Interviewer: The target is a DUF1904 domain-containing protein: MPFIRFKGFTGPQLEEVVPRITEQFALITNIPRERMKAERHDVQALTPSPASVEILMFQRDQEIHNRIASSMQAILEEADLPDVHIFFNILSPALYYKQGKPLTDYRLD

The starting binder is an antibody Fv: VH: EVQLVQSGAEVKKPGSSVKVSCKASGYSFNNKFMHWVRQAPGQGLEWIGEILTSHGITKYNQKFKDRATLTVDKSTSTAYMELSSLRSEDTAVYYCARLRFSLASAGKHVWGQGTLVTVSS VL: DIQMTQSPSSVSASVGDRVTITCKASQSISKALAWYQQKPGKSPKLLIYKTGNLASGVPSRFSDSGSGTDFTLTISSLQPEDFATYFCQQYDLLPFTFGGGTKVEIK

Predicted starting complex, target first:
């Protein structure tokens, strides 16, 4: 369900941090670790820009988002990765589709 | 200069608790991982757990999760490790540590001086 | 949990000898291995991390090798100050785990 999109990172950098990032994400959110969709997005910066992590998920309490971002920042800093901008794109379950049905239909079962 | 200064040695009876402090200086304490490791006399090292100092998010070695509690006090830049229901086999030196394993940060890899906890009847 | 098996448990050697210590992980840890030196009454000192990277101030007589499960630490010419206990540590997965240690004694 959550998508975690890493932009401006190398493969070796992400091999070093992704296991721990997904573990902490799962711990903080109580979402099973195997549902984390960590992706490397290759980007070509057209203006000077920092590396970034874009997190697509459903809205949680602000404290949960704060914990995710802080944990991720600490892990990235321990790996000496560059200054990284972390931001959330909040999705609606009514606009998230699996097999042509919104996710809200599945919860009616 | 990064330093971790721990509280002094303690002698405890079985069944009691101990709380070891670790005061950090020389770096920005908030939103950093602090690790705790112990070493029984003449034995190897054993990881107890870690805490993220911003929100107190913890991960424990399963062996200790029912007895160990890691906390922080951000206002004094101090981490704490509490171990309850002490037994004689908990006699060890307890370390706090900043564990850093990357090319630019290995110089910030620091251990506290250790705290001897002796559990005897 | 990843088990770290370290051998030998002790070694008696003379100044100038080559000393080799091995660690074996119960599963692949890639190169996520560190070596420590510890003298009596002191905290562990980081010698090597990420297999092949000497920590600052560590003499070049210390080296290591390995990847996956089998790792070695080598002291190419033992000096009097190298008399200590040595530990490996994996940091690939939590919980972090350590080898049982190797005490290097001067004959």
């Amino acid at each position: 369900m959550p998508f975690i999109r890493f932009k401006g990172f190398t493969g070796p950098q992400l091999e070093e941090v992704v296991p721990r990032i997904t573990e902490q994400f799962a711990l903080i959110t109580n979402i099973p670790r195997e549902r984390m969709k960590a992706e490397r997005h290759d980007v070509q910066a057209l203006t000077p820009s920092p590396a970034s992590v874009e997190i697509l998920m459903f809205q949680r309490d602000q404290e949960i988002h704060n914990r995710i971002a802080s944990s991720m920042q600490a892990i990235l800093e321990e790996a000496d990765l560059p200054d990284v901008h972390i931001f959330f794109n909040i999705l609606s379950p009514a606009l998230y589709y699996k097999q042509g049905k919104p996710l809200t239909d599945y919860r009616l079962d | 200069e990064v330093q971790l200064v721990q509280s002094g040695a303690e002698v405890k009876k079985p069944g009691s608790s101990v709380k070891v402090s670790c005061k950090a200086s020389g770096y920005s304490f908030n939103n950093k991982f602090m690790h705790w490791v112990r070493q029984a006399p003449g034995q190897g090292l054993e990881w107890i757990g870690e805490i993220l100092t911003s929100h107190g998010i913890t991960k424990y070695n399963q062996k200790f999760k029912d007895r160990a509690t890691l906390t922080v006090d951000k206002s004094t830049s101090t981490a704490y490790m509490e171990l309850s229901s002490l037994r004689s086999e908990d006699t060890a030196v307890y370390y706090c540590a900043r564990l850093r394993f990357s090319l630019a940060s290995a110089g910030k890899h620091v251990w506290g001086q250790g705290t001897l906890v002796t559990v005897s009847s | 949990d990843i088990q770290m098996t370290q051998s030998p448990s002790s070694v008696s050697a003379s100044v100038g000898d080559r000393v080799t210590i091995t660690c074996k992980a119960s599963q692949s840890i890639s190169k996520a291995l560190a070596w420590y030196q510890q003298k009596p009454g002191k905290s562990p000192k980081l010698l090597i991390y990420k297999t092949g990277n000497l920590a600052s101030g560590v003499p070049s007589r210390f080296s290591d090798s390995g990847s996956g499960t089998d790792f070695t630490l080598t002291i190419s010419s033992l000096q009097p100050e190298d008399f200590a206990t040595y530990f490996c540590q994996q940091y690939d997965l939590l919980p972090f785990t350590f080898g049982g240690g190797t005490k290097v004694e001067i004959k």

Where does it sit?

Designer: On a mostly helical surface that mixes charged and nonpolar side chains. Every structure and outcome here is computed, and none has been measured. H: and L: mark the binder's heavy and light chains, each numbered sequentially, and residues without a prefix are the target's. The heavy-chain loops make most of the contacts, while L:Lys50 forms a salt bridge with Glu16.

Interviewer: What does H:N31H do?

Designer: H:Asn31, in CDR-H1, rests against Ser70 and hydrogen-bonds to its backbone. The variant ranks lower than the start. It has no reliable placement on the target, and the ring may be unable to reproduce the small amide's bond.

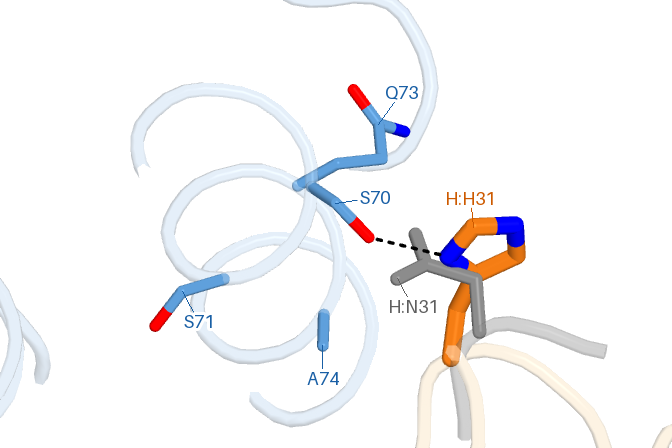
H:N31H near target Ser70, Ser71, Gln73 and Ala74, with the old side chain gray, the new one orange and target residues blue. In every panel, a dashed line is a polar contact in that particular model; the text goes by what most predictions agree on, which may be fewer bonds.

Interviewer: And H:R100S?

Designer: H:Arg100, in CDR-H3, lies against Glu78. Predicted binding is weaker with serine. The pose becomes uncertain, but serine is probably too short to cover the glutamate.

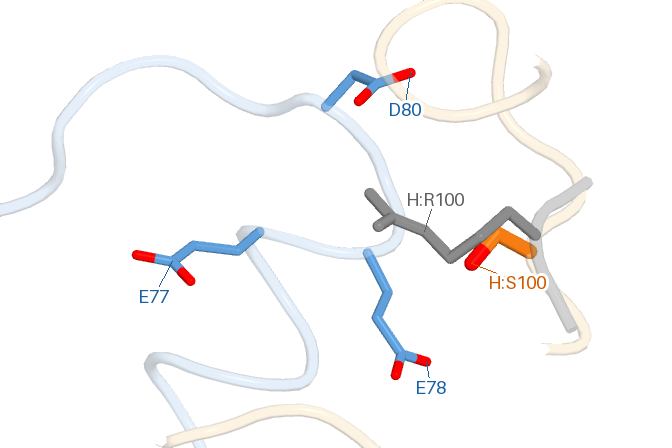
H:R100S laid onto the earlier design's pose, beside target Glu77, Glu78 and Asp80.

Interviewer: What about H:L103P, in the same loop?

Designer: H:Leu103 only grazes Asp80. Proline is inferior by the score, with no dependable pose. So faint a contact explains little, though proline could restrict the loop's shape.

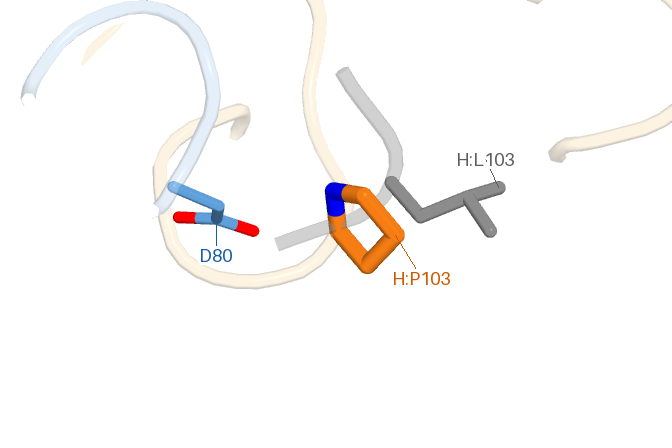
H:L103P beside target Asp80.

Interviewer: How does H:N31Y fare?

Designer: It again replaces the asparagine bonded to the Ser70 backbone, and it ranks lower. The binding geometry is unresolved. With both rings disfavored, this position seems to suit a compact polar group.

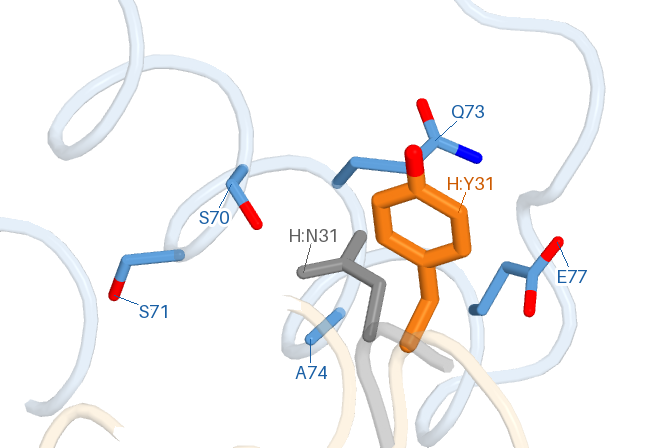
H:N31Y near target Ser70, Ser71, Gln73, Ala74 and Glu77.

Interviewer: What happens with H:E50W?

Designer: H:Glu50, in CDR-H2, forms a salt bridge with Arg20. Tryptophan gives weaker predicted binding, so the start remains the working design. No clear pose emerges, plausibly because a bulky neutral ring leaves the arginine without its charge partner.

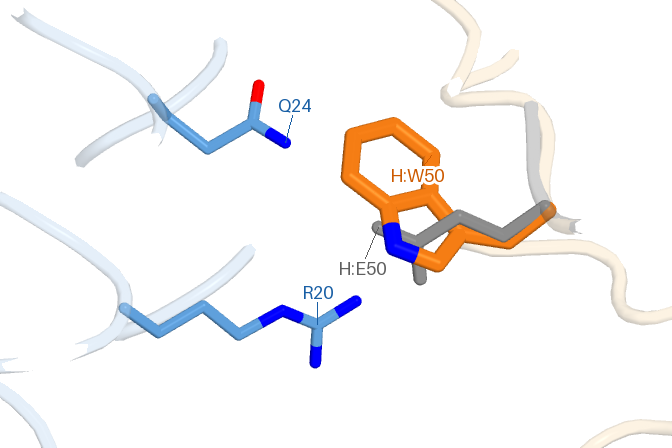
H:E50W laid onto the earlier design's pose, with target Arg20 and Gln24.

Interviewer: And H:S102F?

Designer: H:Ser102, in CDR-H3, hydrogen-bonds to Asp80 and the backbone of Glu78. This variant ranks far higher and becomes the working design. The phenylalanine nestles among Glu16, Val17, Ile75, Glu78 and Ala79, probably burying nonpolar surface that serine cannot cover.

Elsewhere, H:Ser105 gains a bond to the Glu78 backbone, H:His55 meets Asn66, and L:Leu94 meets Glu23. The binder gives up the H:Lys59 salt bridge to Glu23, the H:Ala104 backbone bond to Asp80, and the contact of H:Phe33 with Glu78.

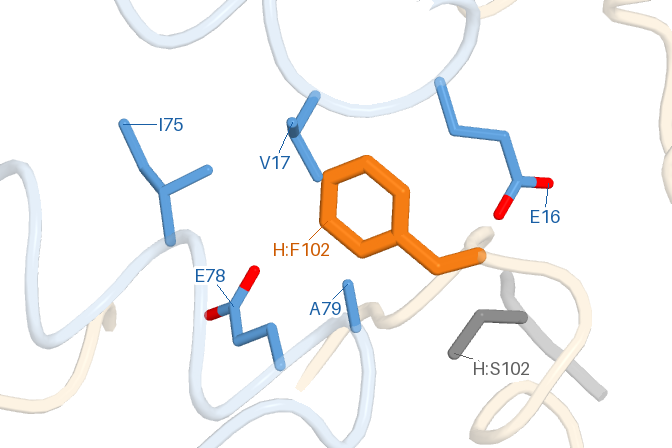
H:S102F with the old binder laid onto the new pose, among target Glu16, Val17, Ile75, Glu78 and Ala79.

Interviewer: From there, what does H:L99N + H:F102R do?

Designer: H:Leu99, also in CDR-H3, just brushes Glu78, while H:Phe102 covers the patch around Val17 and Ile75. The pair is far inferior by the score and cannot be placed reliably. Putting a charge on that patch is a likely cost, but the effects of the two changes cannot be separated.

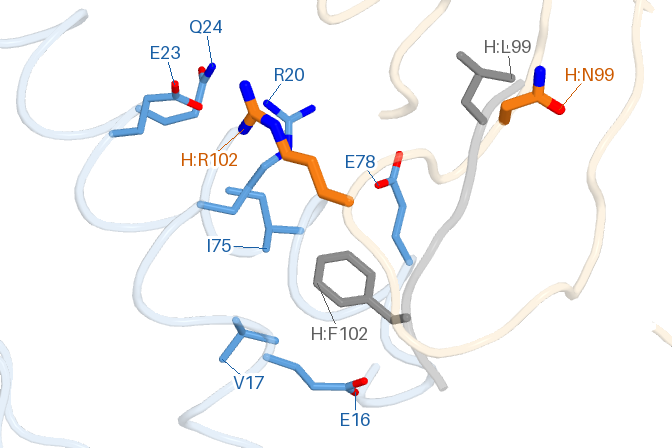
H:L99N + H:F102R laid onto the earlier design's pose, near target Glu16, Val17, Arg20, Ile75 and Glu78.

Interviewer: What about H:H55K?

Designer: H:His55, in CDR-H2, hydrogen-bonds to Glu63 and Ser70 and leans on Asn66 and Arg67. Predicted binding is much weaker, and the new contacts are uncertain. Lysine could in principle pair with Glu63, but its flexible chain probably cannot match the ring's bonding geometry.

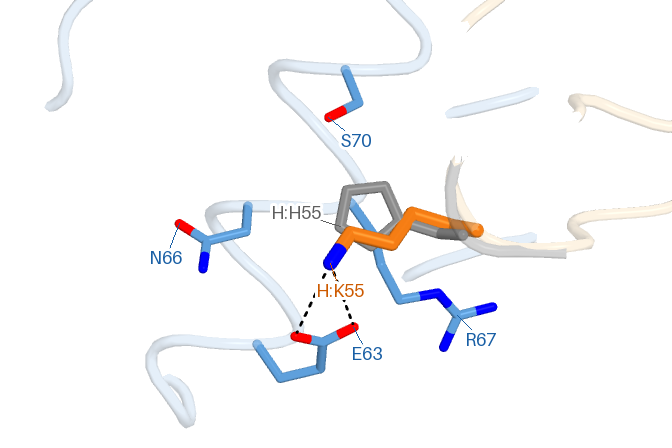
H:H55K among target Glu63, Asn66, Arg67 and Ser70.

Interviewer: How about H:F33L?

Designer: In the working design, H:Phe33 of CDR-H1 sits against Arg20, Gln24, Ala74 and Ile75. Leucine ranks far lower and yields no trustworthy pose. Although still nonpolar, it may lack the breadth to span those residues.

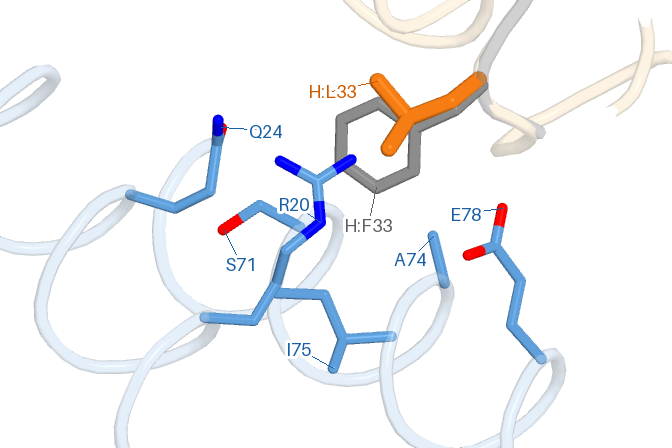
H:F33L laid onto the earlier design's pose, near target Arg20, Gln24, Ala74 and Ile75.

Interviewer: What comes of H:L99R + H:S105L?

Designer: H:Leu99 lightly touches Glu78, and H:Ser105 bonds to that residue's backbone. Together the changes make predicted binding much weaker. H:Arg99 still only skims Glu78, and H:Leu105 lies against Asp80. H:Phe33 gains packing with Glu78 and L:Lys50 with Glu16, but the serine's bond disappears, as does a salt bridge from H:Arg98 to Glu78. Those losses may matter, though neither change can be blamed alone.

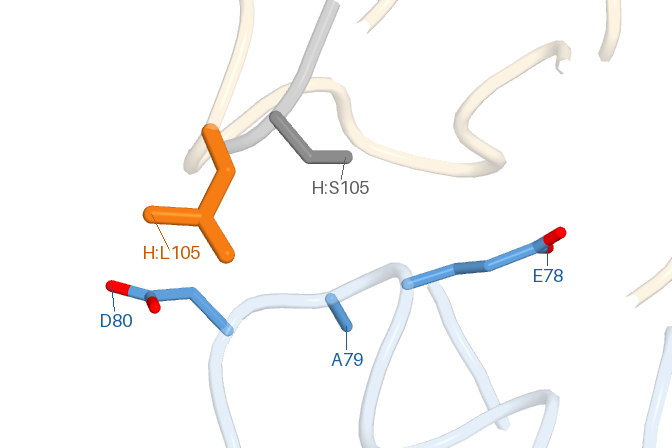
H:S105L beside target Glu78, Ala79 and Asp80.

Interviewer: And H:A104H?

Designer: H:Ala104, in CDR-H3, rests on Asp80. By the score, histidine is far inferior. There is no firm pose to inspect, but the larger side chain may crowd this target loop.

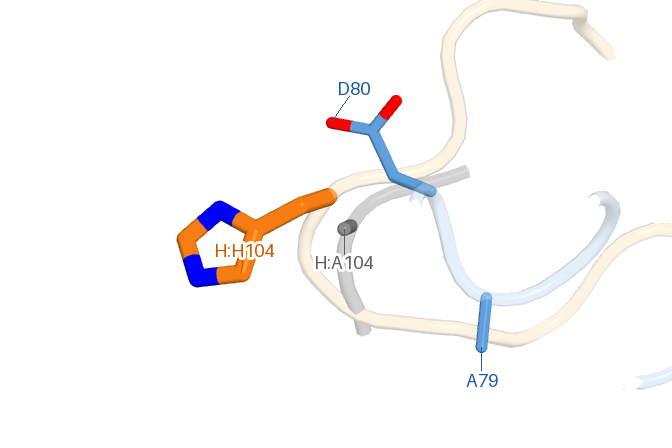
H:A104H beside target Ala79 and Asp80.

Interviewer: What does H:T58R do?

Designer: H:Thr58, in CDR-H2, makes marginal contact with Leu27. The variant ranks far lower. Arginine touches Leu27 just as faintly, so the contacts do not explain the result.

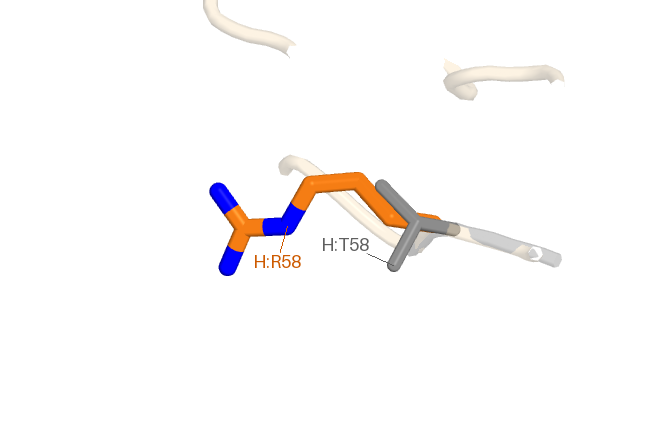
H:T58R, with no target residue close enough to be drawn.

Interviewer: How does H:H55D compare?

Designer: It removes the histidine that bonds to Glu63 and Ser70 and contacts Asn66 and Arg67. Predicted binding is far weaker, with no settled placement. Aspartate might repel Glu63, but since lysine also fares poorly, losing the ring's shape and bonds is the simpler inference.

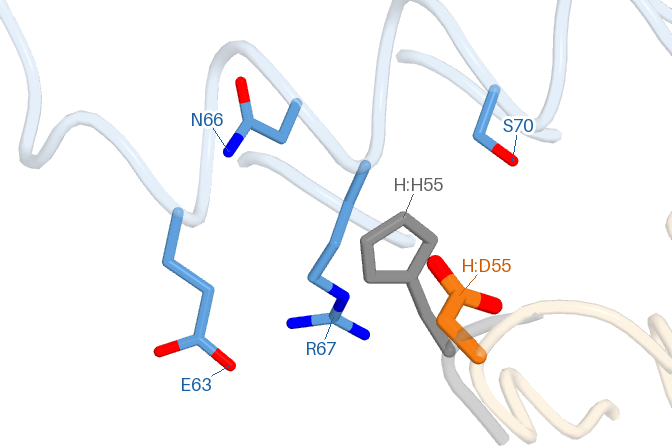
H:H55D among target Glu63, Asn66, Arg67 and Ser70.

Interviewer: And H:F33T?

Designer: This replaces the ring lying across Arg20, Gln24, Ala74 and Ile75. The variant is greatly inferior by the score, and its pose is uncertain. Taken with the leucine result, that suggests a need for a broad aromatic face.

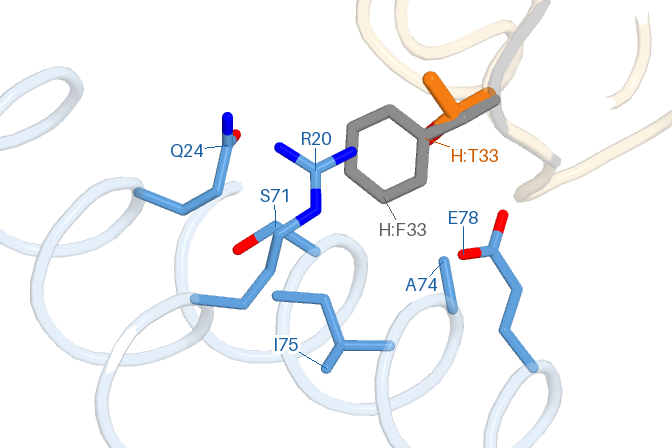
H:F33T laid onto the earlier design's pose, near target Arg20, Gln24, Ala74 and Ile75.

Interviewer: What about H:R100L?

Designer: In the working design, H:Arg100 only grazes Glu77 and Glu78. Leucine gives stronger predicted binding and is carried forward. It presses against Glu78, as H:Ser105 now does too, while H:Ala104 reaches Ala79 and the L:Leu94 backbone bonds to Glu23. H:Phe33 loses contact with Arg20, and H:Arg98 loses its salt bridge to Glu78. Given the earlier serine variant, this position probably benefits more from hydrocarbon bulk than from positive charge.

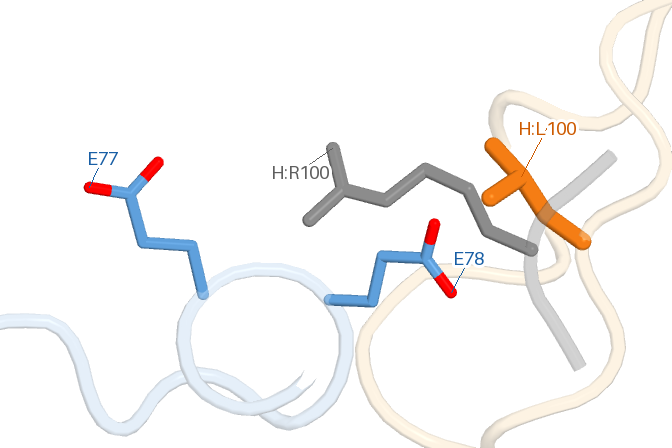
H:R100L beside target Glu77 and Glu78.

Interviewer: What happens with L:L94Q + L:F96Y?

Designer: Both lie in CDR-L3. L:Leu94 touches Glu23 and bonds to it through its own backbone, while L:Phe96 has no consistent target contact. The pair is superior by the score and joins the working design. L:Gln94 keeps both interactions with Glu23, L:Tyr96 brushes Arg20, and H:Phe33 regains its contact with Arg20. More polar side chains may suit this charged area, but neither change can be credited alone.

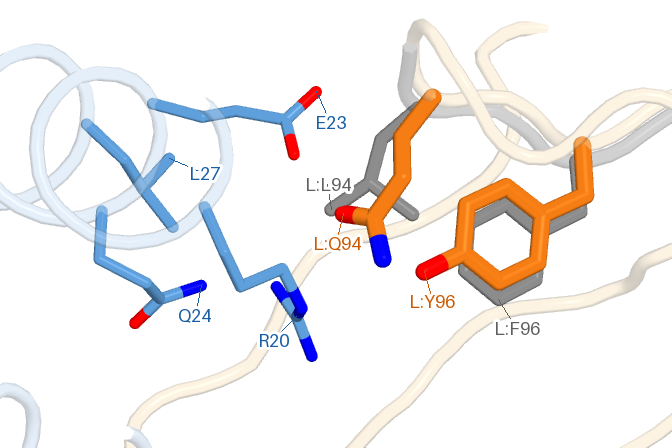
L:L94Q + L:F96Y near target Arg20, Glu23, Gln24 and Leu27.

Interviewer: Which design ranks highest overall?

Designer: The one carrying H:R100L + H:S102F + L:L94Q + L:F96Y. It ranks far higher than the start, and its interface is predicted with confidence.

Its sequence is: VH: EVQLVQSGAEVKKPGSSVKVSCKASGYSFNNKFMHWVRQAPGQGLEWIGEILTSHGITKYNQKFKDRATLTVDKSTSTAYMELSSLRSEDTAVYYCARLLFFLASAGKHVWGQGTLVTVSS VL: DIQMTQSPSSVSASVGDRVTITCKASQSISKALAWYQQKPGKSPKLLIYKTGNLASGVPSRFSDSGSGTDFTLTISSLQPEDFATYFCQQYDLQPYTFGGGTKVEIK

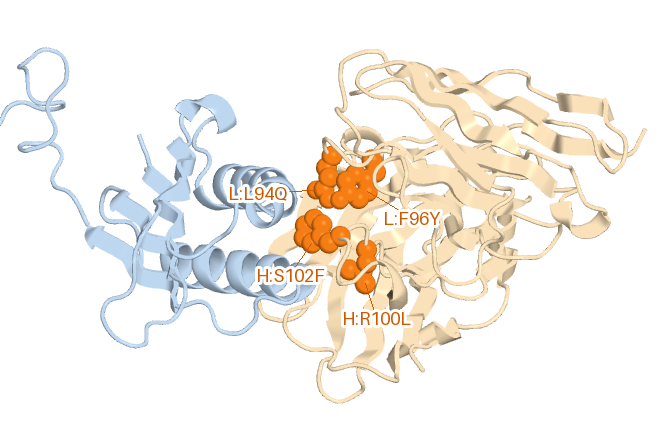
The whole final complex, with the target pale blue, the binder pale orange and side chains that differ from the start as orange spheres.

Interviewer: So what does this target want from a binder?

Designer: The predictions favor aromatic rings on both sides of the contact with Ile75: H:Phe102 toward Val17 and Ala79, and H:Phe33 toward Arg20, Gln24 and Ala74. Beside Glu78 they favor leucine at H:100 over arginine, despite the target's negative charge there.

Around that packing, they keep well-matched polar groups. H:His55 bonds to Glu63 and Ser70, and H:Asn31 and H:Ser105 bond to the target backbone. Salt bridges join H:Glu50 to Arg20, H:Lys32 to Glu77 and L:Lys50 to Glu16, though no variant tests those lysines. In the light chain, L:Gln94 and L:Tyr96 are favored as a pair.

The predictions argue against rings at H:31, smaller side chains at H:33, tryptophan at H:50, lysine or aspartate at H:55, and histidine at H:104. They also disfavor arginine at H:58 and proline at H:103, so a position with little target contact is not necessarily free to change.